The target is large ribosomal subunit protein eL30.

Target sequence: MVDVASLIRKAVETGEVILGSERTIKGLKNGKIKMVIVSNNCPNEVKEDIRHYCSISGAKFREFNGDNHRLGAACGKPFAVSVLGIVNPGESKILEEEVEMG

Starting nanobody sequence (each chain is numbered sequentially): EVQLQASGGGLVQAGGSLRLSCAASGSLSNYDTLAWYRQSPGKERELVAKSNDVPTNYADSVKGRFTISNDAAKNTVDLQMNSLKPEDTAVYYCNAQHVNYDDESIIVKSVWGQGTQVTVSS

Predicted structure:
């Protein structure tokens, strides 16, 4: 199994992603998002909103096995990330079924 | 949308040098990160050098031998490759990453060019 953090890093480096809940939700409403990954400490209200929009748009929803600082580090960023929207996975296999969140 | 084109590849003997250049249709100064990747047959594309980090991020296998640099006058990002080894044989790709800030969100998008073949003979 491939480390999910490395798959996230590859998507950020080679594809197109949105870091942050507001633009991710807008992307979900426009049908542009293929998958949303949330940190394990993402506020429940935000997580429920995203889950709702994912169910409507058909986007995949996953919870990262780490807090927003660990998800930020997985994205290769020095800041915390609670919500990651994947528009284009690029060379990442993050959308494939055998991905382990952790 | 900006297009990237890598050039400068070729056949070179081990121990030799080669300079790759990545030209862009738009200003490279508008990009937050410029990088070189390479891909050998049957392997995944790997990072070689990434600019805009302090210190510059190089793959361990090329540290001390390769240098990434920007040439603002030519609007290129270059990769100077010295002390080449047969294991450096690969297609080399340049990559530019643009980061857009929108209120409380960040949009990250990568742009890729076609690669240039580097072949190092023993």
């Amino acid at each position: 199994m491939v480390d999910v953090a490395s798959l996230i890093r590859k998507a950020v480096e080679t594809g197109e992603v949105i870091l942050g809940s507001e633009r991710t939700i807008k992307g979900l409403k426009n049908g542009k998002i293929k998958m949303v990954i949330v940190s394990n400490n993402c506020p429940n209200e935000v997580k429920e909103d995203i889950r709702h929009y994912c169910s409507i748009s058909g986007a995949k929803f996953r919870e990262f096995n780490g807090d927003n600082h660990r998800l930020g580090a997985a994205c290769g960023k020095p800041f915390a990330v609670s919500v990651l929207g994947i528009v284009n996975p690029g060379e990442s296999k993050i959308l494939e079924e055998e991905v382990e969140m952790g | 949308e900006v297009q990237l084109q890598a050039s400068g590849g070729g056949l070179v003997q081990a121990g030799g040098s080669l300079r790759l250049s990545c030209a862009a249709s738009g200003s490279l100064s508008n990009y937050d990160t410029l990088a070189w990747y390479r891909q050998s047959p049957g392997k995944e594309r790997e990072l070689v050098a990434k600019s805009n980090d302090v210190p510059t991020n190089y793959a361990d296998s090329v540290k001390g031998r390769f240098t990434i640099s920007n040439d603002a006058a030519k609007n290129t990002v270059d990769l100077q490759m010295n002390s080449l080894k047969p294991e450096d044989t690969a297609v080399y790709y340049c990559n530019a990453q643009h980061v857009n800030y929108d209120d409380e969100s960040i949009i990250v998008k990568s742009v890729w060019g076609q690669g240039t073949q580097v072949t190092v003979s023993s």

All structures and changes in binding described here are computational predictions, not measurements.

Step 1. The starting nanobody, the first template, has no reliable pose from which to read contacts. How does S105Y/I107F, in its CDR3 loop, fare?

Result: It scores below the template. Two added aromatic rings leave the pose uncertain, so no contact explains the drop.

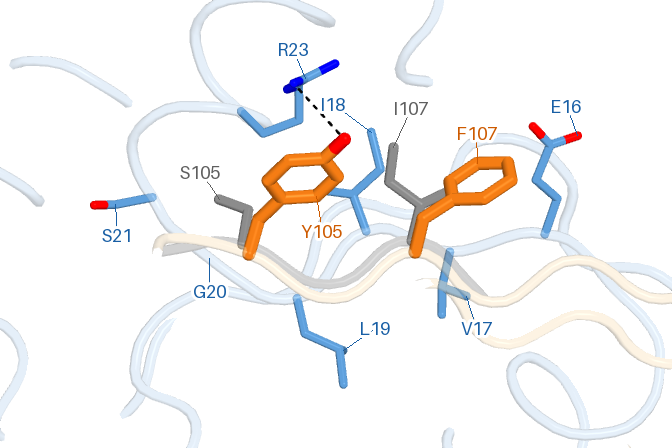
S105Y/I107F near target residues E16 to S21 and R23, with old side chains gray, new ones orange and target residues blue. Here and below, any dashes link polar atoms that lie close in one sampled model; some don't hold up in repeat predictions, and the text doesn't count them.

Step 2. With the template's contacts still unknown, what does the CDR3 combination E104P/I106L/V108I do?

Result: The calculation disfavors it. No dependable pose emerges, and the three effects cannot be separated.

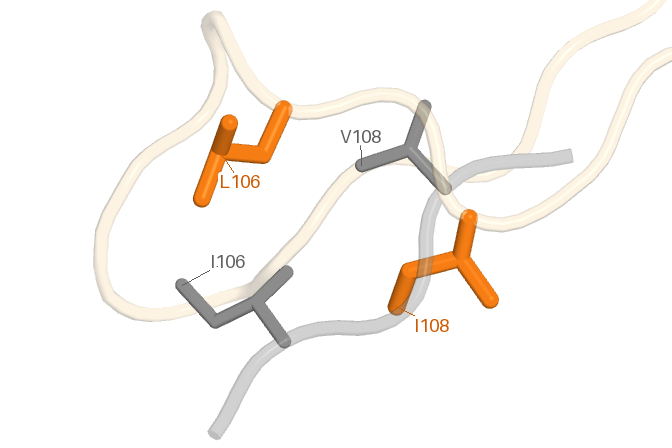
I106L/V108I, with the old binder laid onto the new pose and no target residue close enough to draw.

Step 3. What happens with V108I alone, which adds one carbon to that side chain?

Result: It is predicted to boost binding and becomes the template. A credible pose appears, with binder I108 hydrogen-bonding backbone to backbone with target V17 and resting against V17 and L19. The larger side chain probably covers this hydrophobic strand better.

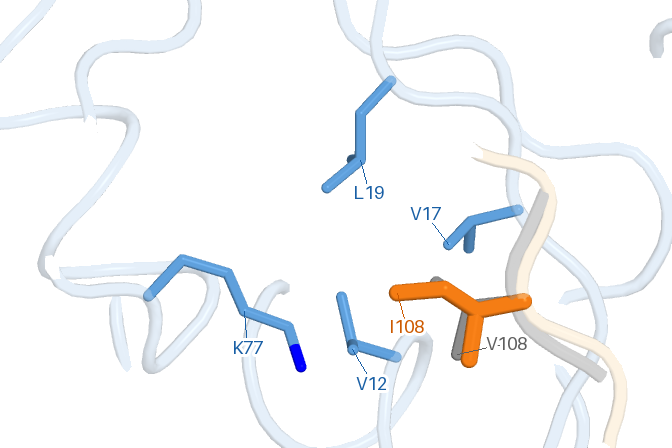
V108I with target V12, V17, L19 and K77.

Step 4. Binder D102 forms a salt bridge with target R23, I106 pairs with the backbone of target L19 and touches L19 and F79, and I108 lies on V17 and L19. How does D102R/I106Y/I108R compare?

Result: It scores far below the template, and the pose becomes unreliable. Charge reversal, extra bulk and charge on a hydrophobic patch could each contribute.

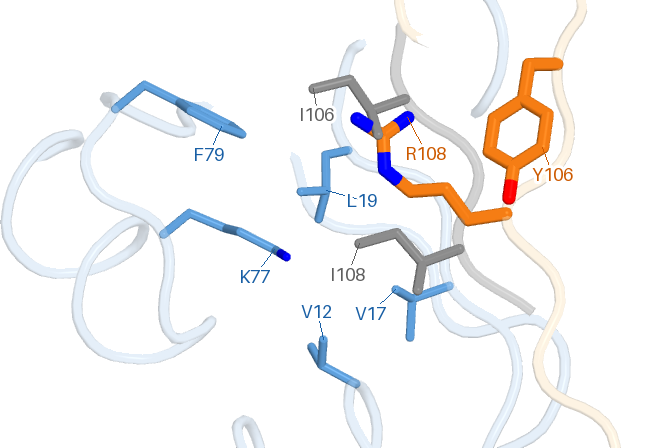
I106Y/I108R laid onto the earlier pose, with target V12, V17, L19, K77 and F79.

Step 5. What does I108R do by itself, at the contact with target V17 and L19?

Result: It is predicted to diminish binding sharply, leaving no trustworthy pose. Since isoleucine outscores both valine and arginine, this site appears to want a fairly large nonpolar group.

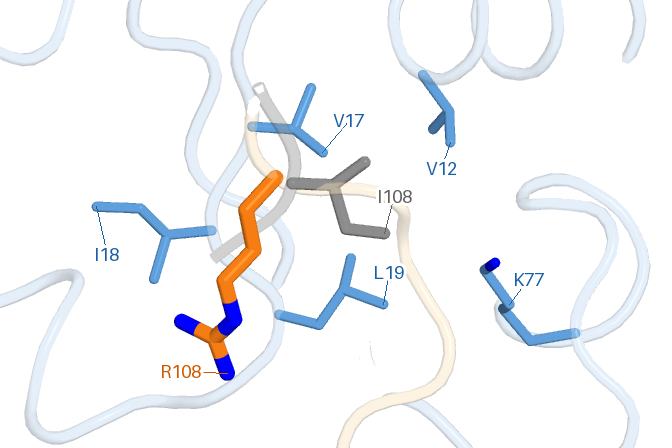
I108R laid onto the earlier pose, with target V12, V17, I18, L19 and K77.

Step 6. Binder I106 touches target L19 and F79 and shares a backbone hydrogen bond with L19. What follows from I106P?

Result: The calculation strongly disfavors it and cannot place the binder reliably. Proline lacks an amide hydrogen and restricts the backbone, so it probably disrupts strand pairing.

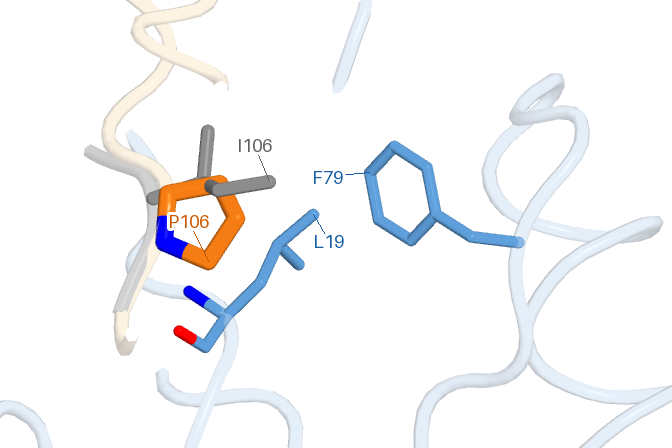
I106P with target L19 and F79.

Step 7. Binder D102 pairs with target R23, while binder S110 touches T14 and hydrogen-bonds to the backbones of E13 and G15. How does D102G/S110R score?

Result: Far below the template, with no settled pose. Glycine cannot form the salt bridge, and arginine may be too large so near the target's backbone; either could be responsible.

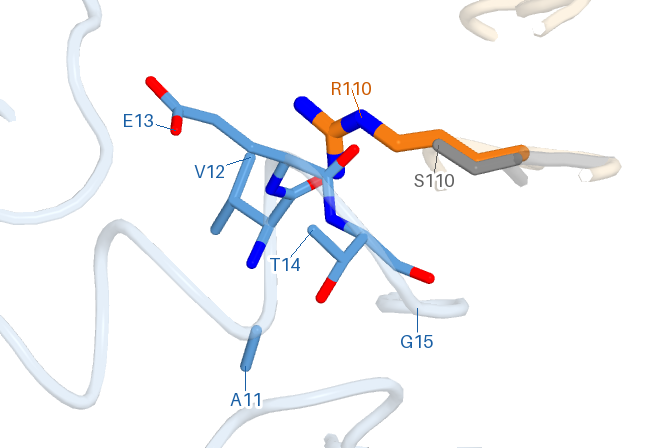
S110R laid onto the earlier pose, with target A11 to G15.

Step 8. Binder I106 sits against target L19 and F79, and binder S110 against E13 to G15. What is the effect of I106L/S110A?

Result: The pair is favored and carried forward. L106 makes the same contacts as isoleucine, and A110 keeps T14 and G15 but loses the E13 bond. Binder Q97, I107 and W112 also lose contacts, so the contacts do not explain the gain, and neither mutation can claim it alone.

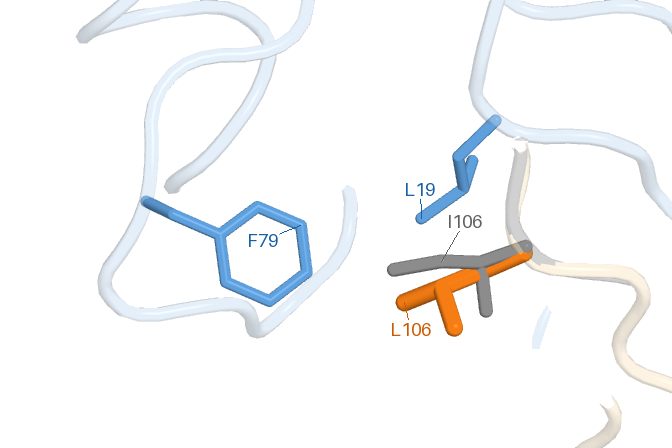
I106L with target L19 and F79.

Step 9. Binder K109 leans on target E16. What does K109R change?

Result: It scores about level with the template, which keeps lysine. Arginine also touches E16, suggesting that either long, positive side chain serves.

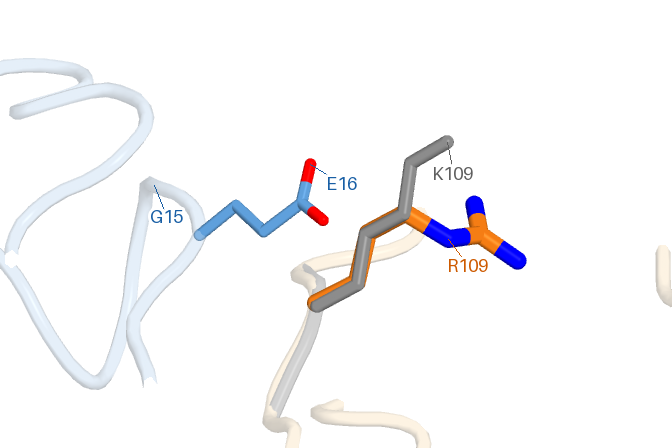
K109R with target G15 and E16.

Step 10. Binder Q97, in CDR3, rests on target E13 and hydrogen-bonds to its backbone. How does Q97V fare?

Result: It scores above the template and is kept. V97 only grazes E13, but binder framework residue W112 regains a hydrogen bond to the backbone of target T14. The smaller side chain may let its neighbors settle against the end of this helix.

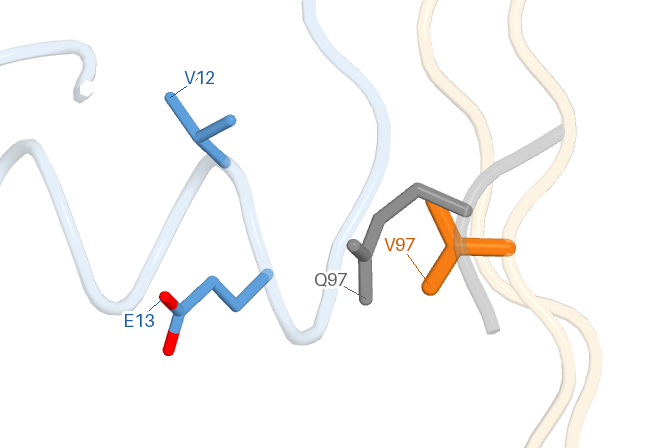
Q97V with target V12 and E13.

Step 11. Binder N52, in CDR2, has no lasting target contact; D102 now simply touches target R23; and S105 touches G20 and R23, bonding to the latter's backbone. What does N52R/D102R/S105D do?

Result: It is predicted to boost binding and becomes the template. R52 stays unengaged, and R102 touches R23 despite their like charges. D105 keeps serine's contacts and adds target L19 and a hydrogen bond to the E22 backbone. Aspartate suits the exposed amides at the start of a helix, which may offset the nearness of binder D103 and D105 to acidic E22 and the loss of several contacts, including binder E44's salt bridge with target K10. No mutation is isolated, however.

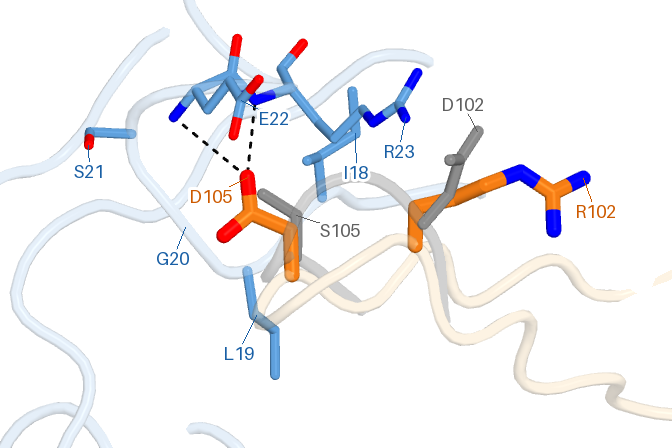
D102R/S105D with target I18 to R23.

Step 12. Binder T56, in CDR2, makes no consistent contact with the target. How does T56R compare?

Result: It is disfavored by the calculation. R56 makes no consistent contact either, and the like-charge approach of binder R102 to target R23 disappears, so the cause is unclear.

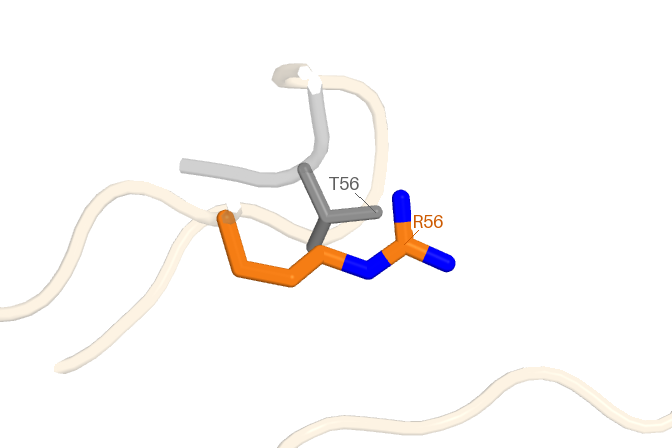
T56R, with no target residue close enough to draw.

Step 13. Binder Y31, in CDR1, also lacks a regular partner on the target. What comes of Y31I?

Result: It scores below the template. I31 finds no partner, while binder D32 gains a salt bridge with target K77 and binder R45 loses one with target E91. The effect may be indirect, but these mixed shifts do not settle why.

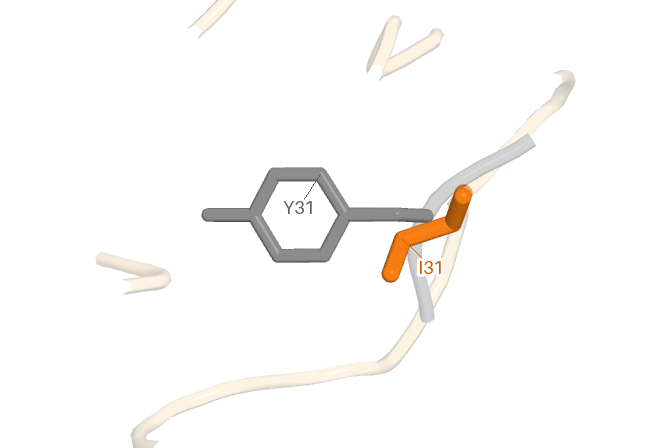
Y31I, with no target residue within drawing range.

Step 14. In CDR3, V99 and Y101 have no persistent target contacts, and K109 touches target E16. What is predicted for V99D/Y101P/K109R?

Result: It is predicted to diminish binding greatly. D99 gains a salt bridge with target K77, P101 stays unengaged and R109 keeps E16, but binder R102 loses touch with R23. Because K109R alone is neutral in step 9, V99D or Y101P may be distorting the loop.

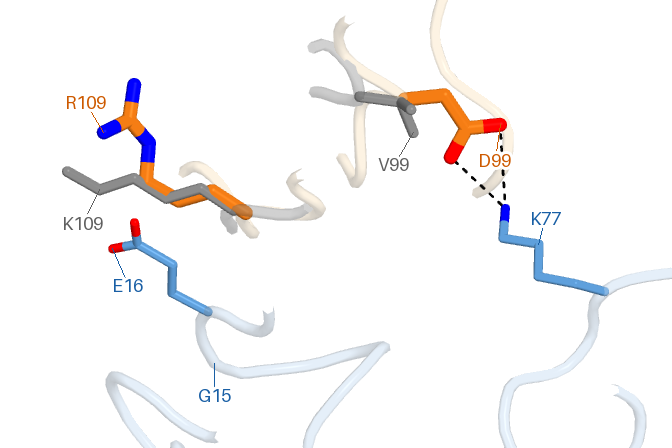
V99D/K109R with target G15, E16 and K77.

Step 15. Of binder T56, V99 and K109, only the last steadily touches the target, at E16. How does T56R/V99D/K109R fare?

Result: The calculation strongly disfavors it. D99 and R109 form salt bridges with target K77 and E16, respectively, yet binder R102 and D103 lose contacts with R23. T56R carries its own penalty, but V99D is common to this drop and the previous one, making it a suspect, though it is not tested alone.

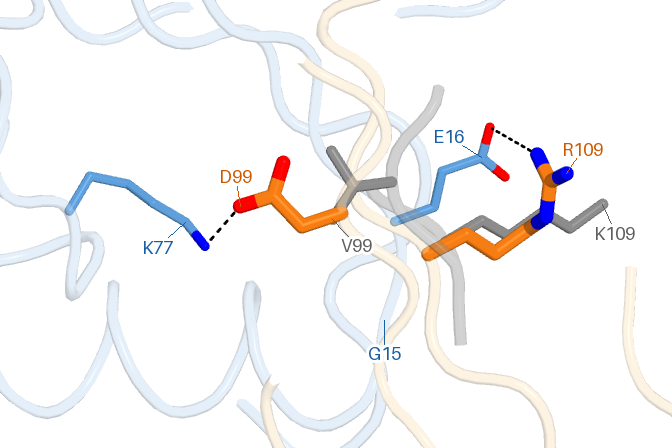
V99D/K109R in this variant, beside target G15, E16 and K77.

Step 16. Binder D103 forms a salt bridge with target R23, D105 bonds to the E22 and R23 backbones, and A110 lies against target T14 and G15. What does D103E/D105T/A110Q do?

Result: It scores far below the template, without a reliable pose. Threonine may fit the helix start poorly, glutamate may shift the salt bridge, and glutamine may crowd position 110, as suspected for arginine.

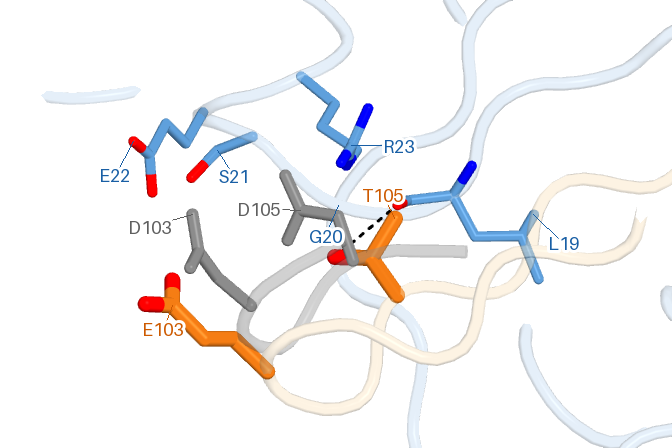
D103E/D105T with target L19 to R23.

The best design carries N52R/Q97V/D102R/S105D/I106L/V108I/S110A. It scores far above the start, and its interface is predicted with confidence.

Final sequence: EVQLQASGGGLVQAGGSLRLSCAASGSLSNYDTLAWYRQSPGKERELVAKSRDVPTNYADSVKGRFTISNDAAKNTVDLQMNSLKPEDTAVYYCNAVHVNYRDEDLIIKAVWGQGTQVTVSS

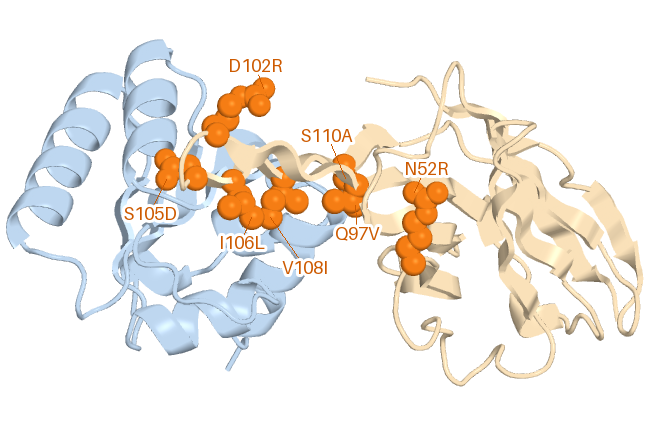
The final complex, with the target pale blue, the binder pale orange and side chains that differ from the start as orange spheres.

The predictions favor a CDR3 whose positions 106, 108 and 110 pair with the backbone of target L19, V17 and G15. Isoleucine at 108 has the clearest support, and valine is preferred to glutamine at 97. Combined mutations suggest an aliphatic residue at 106, a small one at 110, and aspartates at 103 and 105 facing target R23 and the start of its helix. Around this core, binder K109 or R109 meets target E16, while unmutated Y37 and W112 touch T14, and K50 and R45 form salt bridges with E13 and E91.

The predictions disfavor arginine at 108, proline at 106 and, less certainly, long side chains at 110 or aspartate at 99. They also disfavor T56R and Y31I, although neither position steadily touches the target, and they do not reward new salt bridges in the variants that give up contacts with R23.